# Reshaping a minibinder for an Spx/MgsR family protein

The binder covers a patch of loops and short helical stretches, rich in lysine and arginine, on its target, an Spx/MgsR family RNA polymerase-binding regulatory protein from a Gammaproteobacteria bacterium.

Target sequence: MLKVFGIPNCDQVKKSQKWLKDRGIEFEFHDYKKQNITKKQLGEWCKEIKWEILLNKRSRTWKEISGKELSEKDKSNFTQAKAITLMQQNPTLIKRPVIQNGKTITVGFDDKIFCQNYK

Starting binder, 91 residues: GEKEVVLKADNFELRVILDEKGEAYIKVNGKVLKVDPKYLAKQKTPKEFADELDNQHQGVWDVSLKDYDKMVEILVENGFEKVKELIKEAQ

Backbone model:
């Protein structure tokens, strides 16, 4: 069973869900904002994909945290553990969708990648 | 036909569009964003509205906090209620 993680109002999440539905592929949806993603889950994802790819630095939340709460030293010494903590505390910092199929994941919507991984 | 609300201040323009098919769009800083009006209509303040737009697109654009503040400012000063009225029609 595929699991799609994100928020329902996001354009790429909607595109991904439509892509799967149009092809009769069943999936479960996990809403980041209604149910927390644990540090354990984020850690498992980071074994499959670099935390730098998973972290949404485009969001207003990231710009606010990085501009107002992180020192220059914190930014230069930014680690996977720090990223996981921030993403757990602020779910909109996690890129979406994350689509999990067993142990593998993809991040974001991409037609070619979806065709290669999901049918 | 197409309906719209346009808010302008100096070099900043926010355009909210409801097309003939009932689809809602926001044009801001040269970008056209298809939006989910159901979630936008629920927002009670300009700040909440701007945050919702950002969340729908994982970051509306690679912009500084100045552009976010300008968007909130233009909504406060120039017609958040008219924007909300148009967005509510799309529901």
């Amino acid at each position: 069973m595929l699991k799609v993680f994100g928020i329902p109002n996001c354009d790429q999440v909607k595109k991904s869900q439509k892509w799967l539905k149009d092809r009769g592929i069943e999936f479960e949806f996990h809403d980041y904002k209604k149910q927390n993603i644990t540090k354990k889950q984020l850690g498992e994802w980071c074994k499959e994909i670099k935390w730098e790819i998973l972290l949404n630095k485009r969001s207003r939340t990231w710009k606010e945290i990085s501009g107002k709460e992180l020192s220059e030293k914190d930014k230069s010494n930014f680690t996977q553990a720090k990223a996981i903590t921030l993403m757990q505390q602020n779910p909109t910092l996690i890129k979406r969708p994350v689509i999990q199929n067993g142990k593998t994941i993809t991040v974001g919507f991409d037609d070619k990648i979806f065709c290669q991984n999901y049918k | 036909g197409e309906k719209e609300v346009v808010l302008k201040a100096d070099n900043f323009e926010l355009r909210v569009i409801l097309d003939e098919k009932g689809e809602a769009y926001i044009k801001v800083n040269g970008k056209v964003l298809k939006v989910d009006p159901k979630y936008l209509a629920k927002q009670k303040t300009p700040k909440e509205f701007a945050d919702e737009l950002d969340n729908q697109h994982q970051g509306v654009w690679d912009v500084s906090l100045k552009d976010y503040d300008k968007m909130v400012e233009i909504l406060v000063e120039n017609g958040f209620e008219k924007v909300k009225e148009l967005i509510k029609e799309a529901q």

All structures and outcomes here are computed predictions, not measurements. Every swap is in the binder, and each mutant is compared with the reference, the best design so far.

## 1. E52F, Q58K and L65F

Glu52 hydrogen-bonds to target Asn9, Gln58 sits against target Cys10, Asn56 and Arg96, and Leu65 rests on target Lys63. How would these swaps change the interaction?

They are predicted to weaken it greatly. No reliable binding arrangement emerges. Lysine beside target Arg96 may be repelled, though any of the three could be responsible.

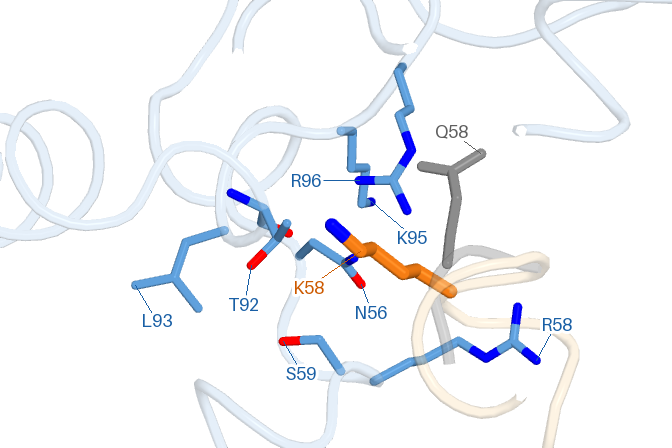
Q58K overlaid on the reference near target Asn56, Lys95 and Arg96, with the old side chain gray, the new one orange and target residues blue. Here and below, any dashes link polar atoms that lie close in one sampled model; the text goes by what most predictions agree on, which may be fewer bonds.

## 2. H57G

His57, in helix 2, lies against target Asp11 and hydrogen-bonds to it. Does H57G improve or worsen binding?

It sharply worsens predicted binding, and the binder's placement becomes uncertain. Glycine removes the side chain that meets target Asp11 and may also loosen the helix.

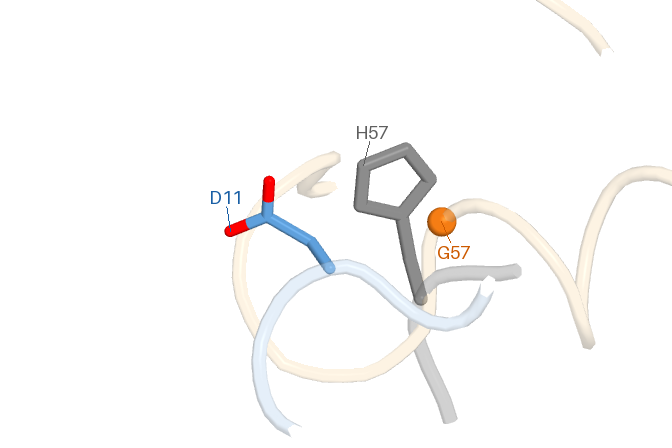
H57G beside target Asp11.

## 3. D51Y and Q58E

Asp51 forms a salt bridge with target Arg60, while Gln58 hydrogen-bonds to the backbone of target Arg96. What's the verdict on this pair?

Unfavourable, with much weaker predicted binding. Tyr51 lies against target Arg60 and hydrogen-bonds to target Glu64. Glu58 gains a salt bridge to target Arg96 but leaves target Cys10. The new contacts apparently cannot replace the old ones.

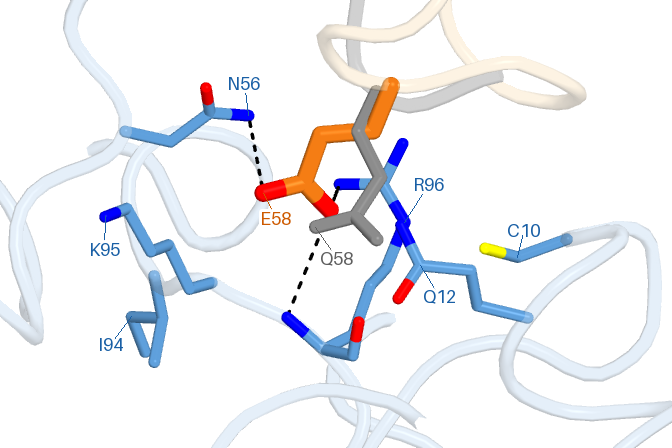
Q58E among target Cys10, Asn56, Lys95 and Arg96.

## 4. D51N and Q58Y

Asp51 pairs with target Arg60, and Gln58 nestles by target Cys10 and Arg96. What would these swaps do?

They would greatly weaken modelled binding, leaving no dependable fit. Asparagine lacks the charge for a salt bridge, and tyrosine may be too bulky for glutamine's place.

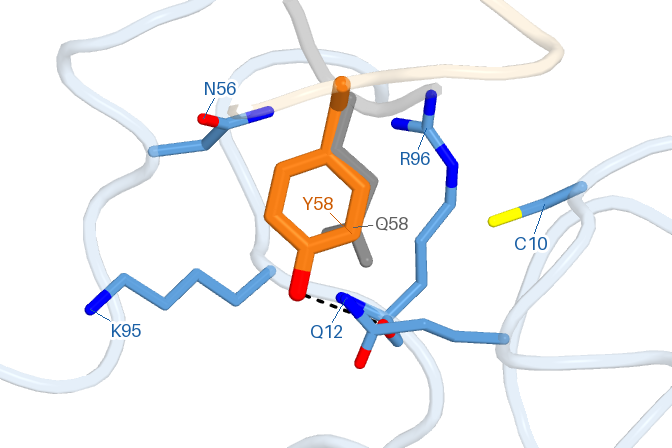
Q58Y near target Cys10, Asn56 and Arg96.

## 5. D51E and H57P

Asp51 and His57 tie helix 2 to target Arg60 and Asp11, respectively. Is binding better or worse with these swaps?

Far worse, by prediction, with no settled position on the target. Glutamate keeps the charge, so the likelier cause is proline, which removes the histidine ring and can distort a helix.

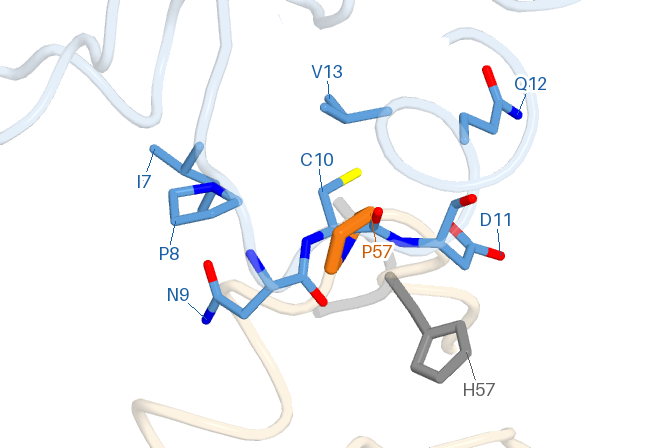
H57P overlaid on the reference, beside target residues Ile7 through Val13.

## 6. E52P

Glu52 reaches from helix 2 to hydrogen-bond with target Asn9. How does E52P fare?

Poorly: expected binding falls steeply, and the complex becomes uncertain. Proline cannot make that side-chain bond and probably disrupts the main binding helix.

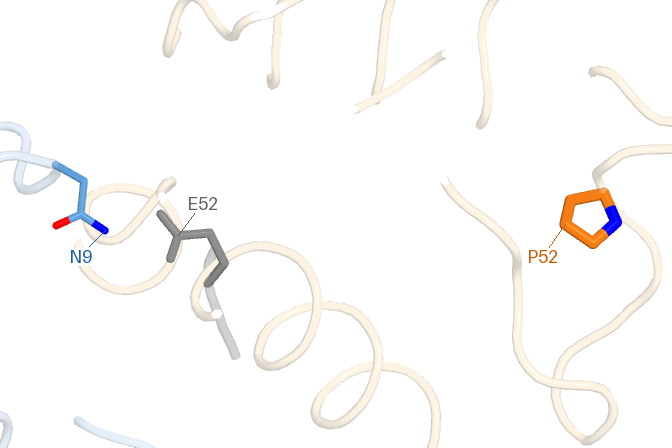
E52P overlaid on the reference beside target Asn9.

## 7. K47M and L65A

Lys47 sits near the similarly charged target Arg60, and Leu65 leans on target Lys63 from helix 3. How would this pair affect the interaction?

It is predicted to weaken it greatly. Met47 and Ala65 only graze those partners. Lost leucine packing may outweigh any relief from charge repulsion.

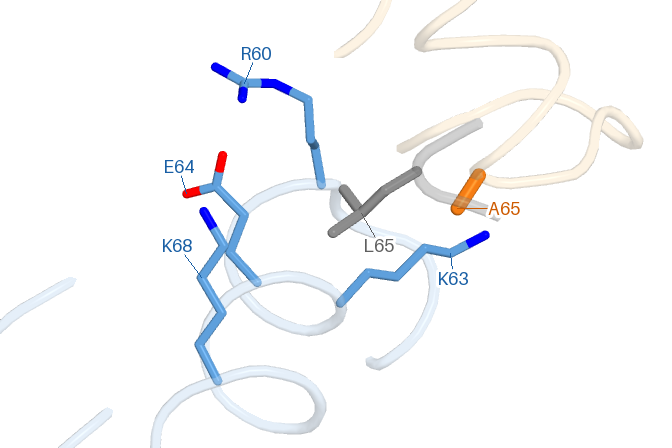
L65A near target Arg60, Lys63 and Glu64.

## 8. E52M and Y68E

Glu52 bonds to target Asn9, and Tyr68 lies against target Arg60. Do these swaps help or hurt?

They hurt predicted binding badly. Met52 hardly reaches target Asn9, while Glu68 forms a salt bridge with target Arg60. That bridge, and smaller shifts elsewhere, seem not to make up for the lost hydrogen bond and aromatic packing.

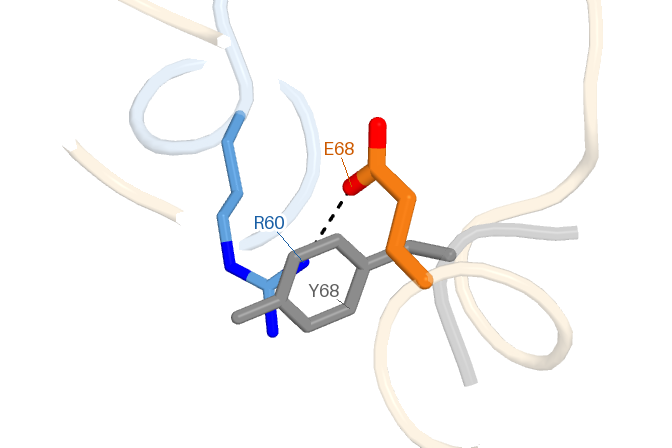
Y68E beside target Arg60.

## 9. A50I

Ala50, in helix 2, has no consistent contact with the target. What's the verdict on A50I?

Favourable: predicted binding improves, and this mutant becomes the reference. Ile50 just brushes target Arg60. With so little direct contact, the larger hydrophobic side chain may work by steadying nearby binder residues.

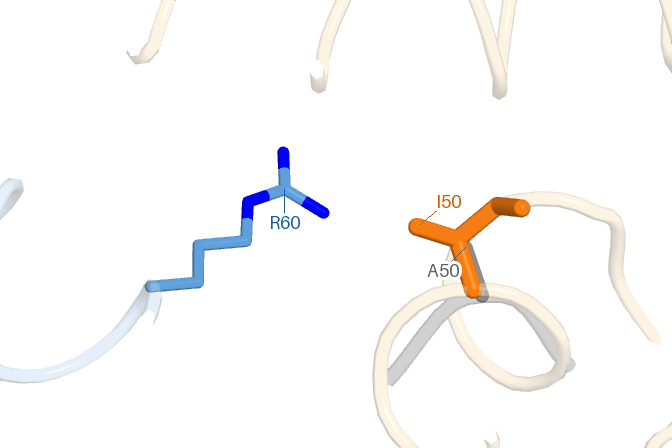
A50I near target Arg60.

## 10. A9E, N11D and I50V

The binder's Ala9, in strand 1, and Asn11, in a loop, have no regular target partners, while Ile50 grazes target Arg60. What would these swaps change?

They would weaken predicted binding, so Ile50 stays. The contacts look much the same and do not explain the decline.

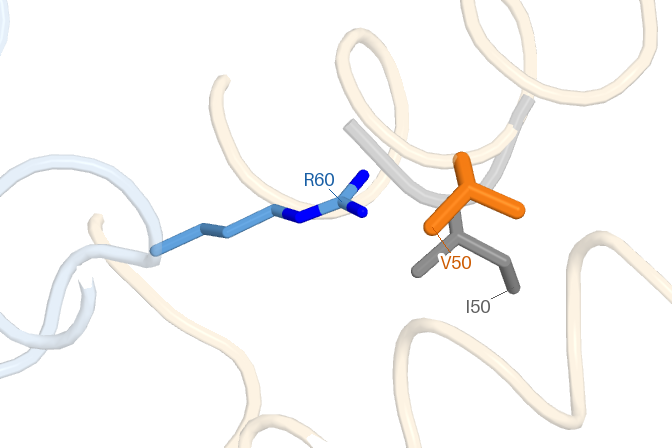
I50V near target Arg60.

## 11. N55D and V72I

Asn55, in helix 2, hydrogen-bonds through its backbone to target Arg96. Val72, in helix 3, brushes target Arg60. Does this pair improve or worsen binding?

It improves modelled binding, and both swaps join the reference. Asp55 keeps the backbone bond, meets target Ile7 and forms a salt bridge with target Lys33. That charge pairing is a plausible cause, although Ile72, still only grazing target Arg60, may contribute.

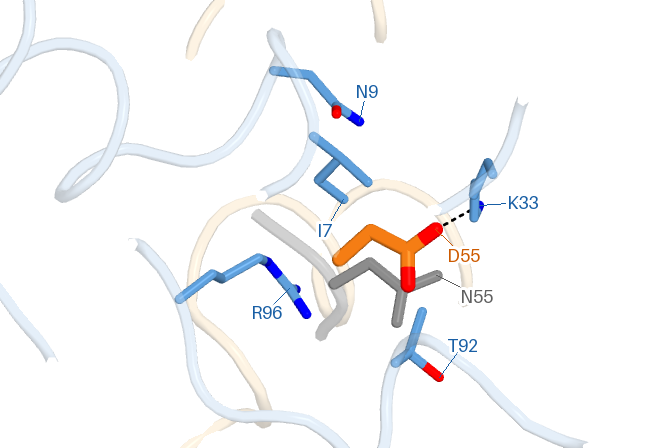
N55D among target Ile7, Lys33 and Arg96.

## 12. K21N and V76K

Neither Lys21, in a loop, nor Val76, in helix 3, engages the target. How does this mutant fare?

Neutral: expected binding is about the same, and the reference stands. The new residues also make no lasting target contact.

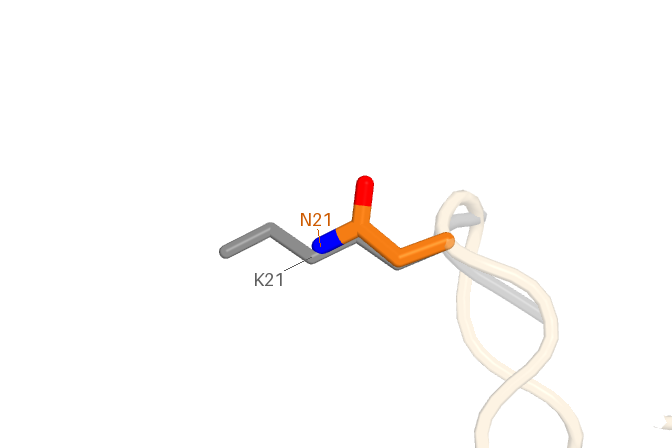
K21N, with no target residue close enough to draw.

## 13. D51T, D54N and H57N

Asp51 pairs with the charge of target Arg60, Asp54 bonds to that residue's backbone, and His57 bonds to target Asp11 and Arg58. How would these swaps alter the interaction?

They are predicted to weaken it severely, with no trustworthy arrangement left. Removing two negative charges beside an arginine is probably costly, as may be losing the histidine.

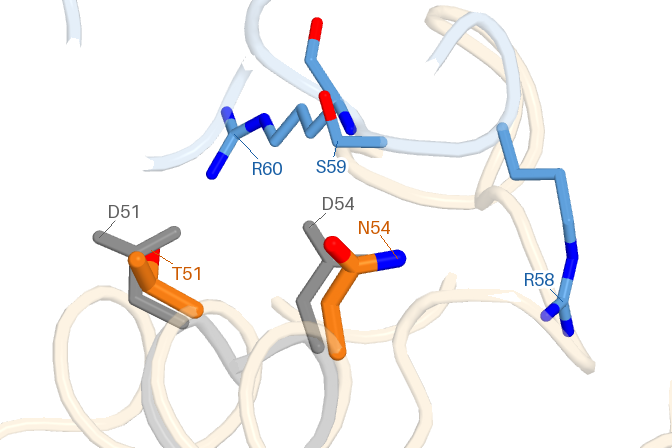
D54N and D51T overlaid on the reference near target Arg58, Ser59 and Arg60.

## 14. D36H, D54E and Q56E

Asp36, in a loop, forms a salt bridge with target Lys14. Asp54 bonds to the backbone of target Arg60, and Gln56 meets target Asn9 and Asp11. Will binding improve or worsen?

It worsens greatly in the prediction, which finds no convincing placement. His36 gives up a negative charge, Glu54 may overreach, and Glu56 may repel target Asp11. Their effects cannot be separated.

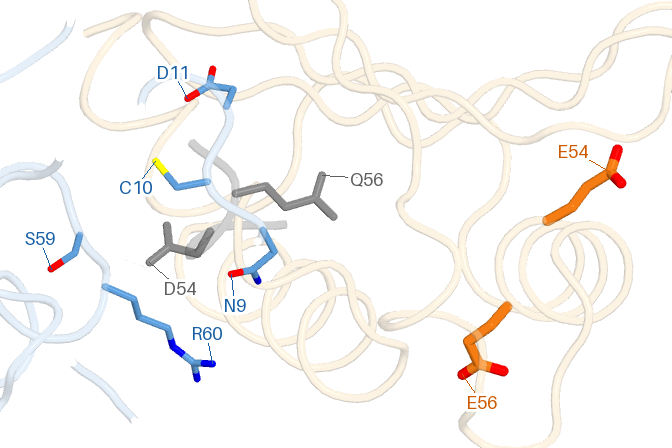
Q56E and D54E overlaid on the reference near target Asn9, Asp11 and Arg60.

## 15. Y25F

Tyr25, in strand 3, has no steady target partner. What's the verdict on Y25F?

Neutral, with predicted binding essentially unchanged, and the swap is not kept. Phe25 also stays off the target, so the hydroxyl seems dispensable.

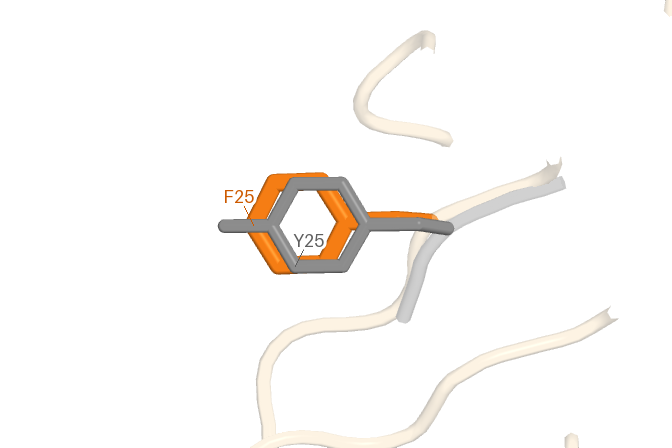
Y25F, with no target residue in drawing range.

## 16. G22K

Gly22, also in strand 3, lies outside the interface. How would G22K change the interaction?

It likely wouldn't change computed binding, and the reference stays. Lys22 finds no target partner, which may explain why its charge is tolerated.

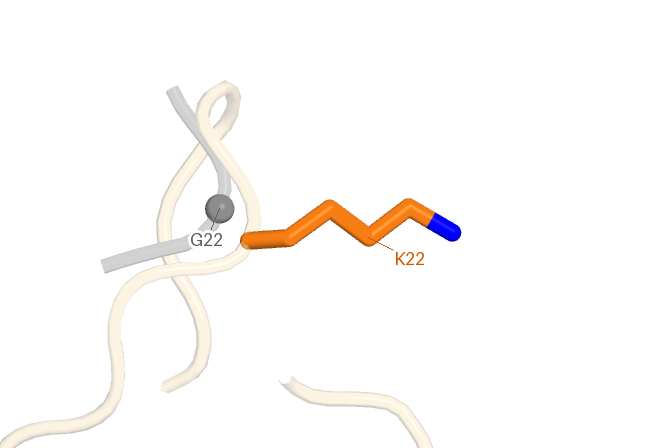
G22K, with no target residue near enough to show.

## 17. D55W, G59T and W61Y

Asp55 meets target Ile7, Lys33 and Arg96. In the following loop, Gly59 bonds through its backbone to target Arg58, and Trp61 rests on that arginine. Do these swaps help or hurt?

Predicted binding suffers greatly. Trp55 lies against target Lys33 and Thr92 without a salt bridge, Thr59 keeps the backbone bond, and Tyr61 hardly touches target Arg58. The binder's Gln58 also loses target Cys10 and Asn56, suggesting a disturbed local fit.

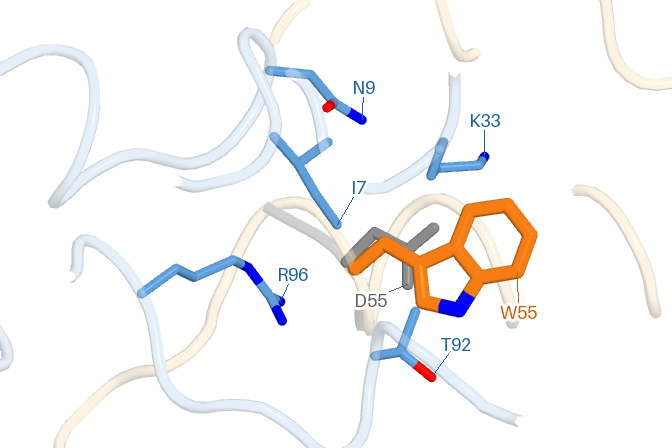
D55W near target Lys33, Thr92 and Arg96.

## 18. D55Y

Asp55 touches target Ile7, pairs with target Lys33 and bonds to target Arg96. How does D55Y fare?

Unfavourably, with much weaker predicted binding. Tyr55 retains the backbone bond and leans on target Thr92, but loses target Ile7 and Lys33. This position appears to prefer a compact acid to a large ring.

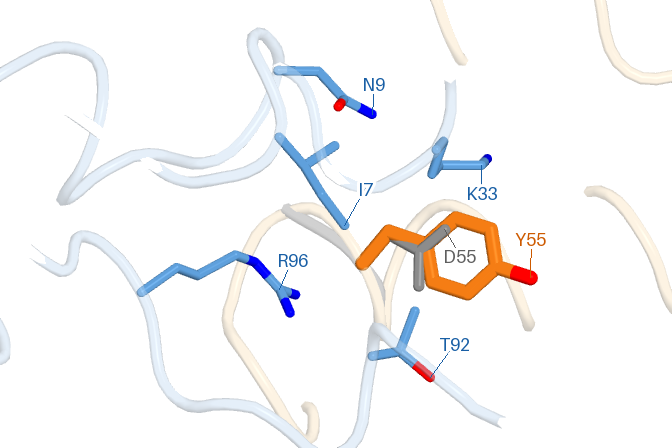
D55Y near target Ile7, Lys33 and Thr92.

## 19. N11D, G22K and N29L

The binder's Gly22 and its loop residues Asn11 and Asn29 all lack steady target contacts. What would these swaps do?

They would strengthen predicted binding, and all three enter the reference. None gains a target partner, and hydrogen bonds from His57 to target Asp11 and from Val63 to target Lys63 disappear, so the contacts do not explain the gain. G22K alone was neutral, which points to the loop swaps or the combination.

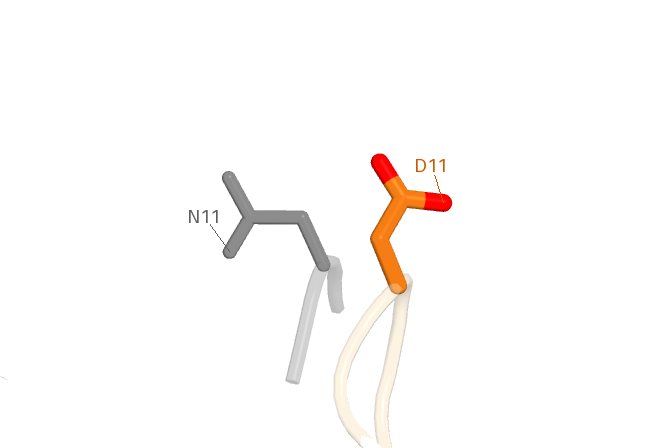
The binder's N11D, with no target residue close enough to draw.

## What this target wants

The best design overall carries N11D, G22K, N29L, A50I, N55D and V72I. It is predicted to bind far better than the start, with a confidently modelled interface.

Final binder: GEKEVVLKADDFELRVILDEKKEAYIKVLGKVLKVDPKYLAKQKTPKEFIDELDDQHQGVWDVSLKDYDKMIEILVENGFEKVKELIKEAQ

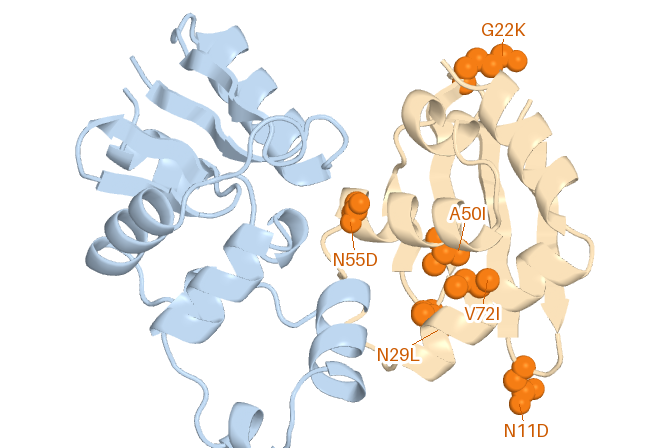
The final complex, with the target pale blue, the binder pale orange and the changed side chains as orange spheres.

The predictions favor an intact, acidic helix 2: Asp51 and Asp54 at target Arg60, Asp55 at target Lys33, and Glu52 bonding to target Asn9. Gln56, His57 and Gln58 supply a polar fit around target Asn9, Cys10, Asp11 and Arg96, with the histidine supported by a single swap. Isoleucine is preferred to alanine at position 50.

Around that helix, the best model keeps acids at 36 and 62 for target Lys14 and Lys63. Larger side chains provide packing: Tyr39 on target Pro8 and Asn9, Leu65 on target Lys63 and Glu64, and Tyr68 on target Arg60. Many of these positions change only in groups or not at all, so their individual importance is uncertain.

The predictions argue against proline in helix 2, glycine at 57 and large rings at 55, and every mutant that replaces Asp51 or Gln58 fares much worse. Even on this positive surface, an added salt bridge does not guarantee better predicted binding when existing contacts are given up.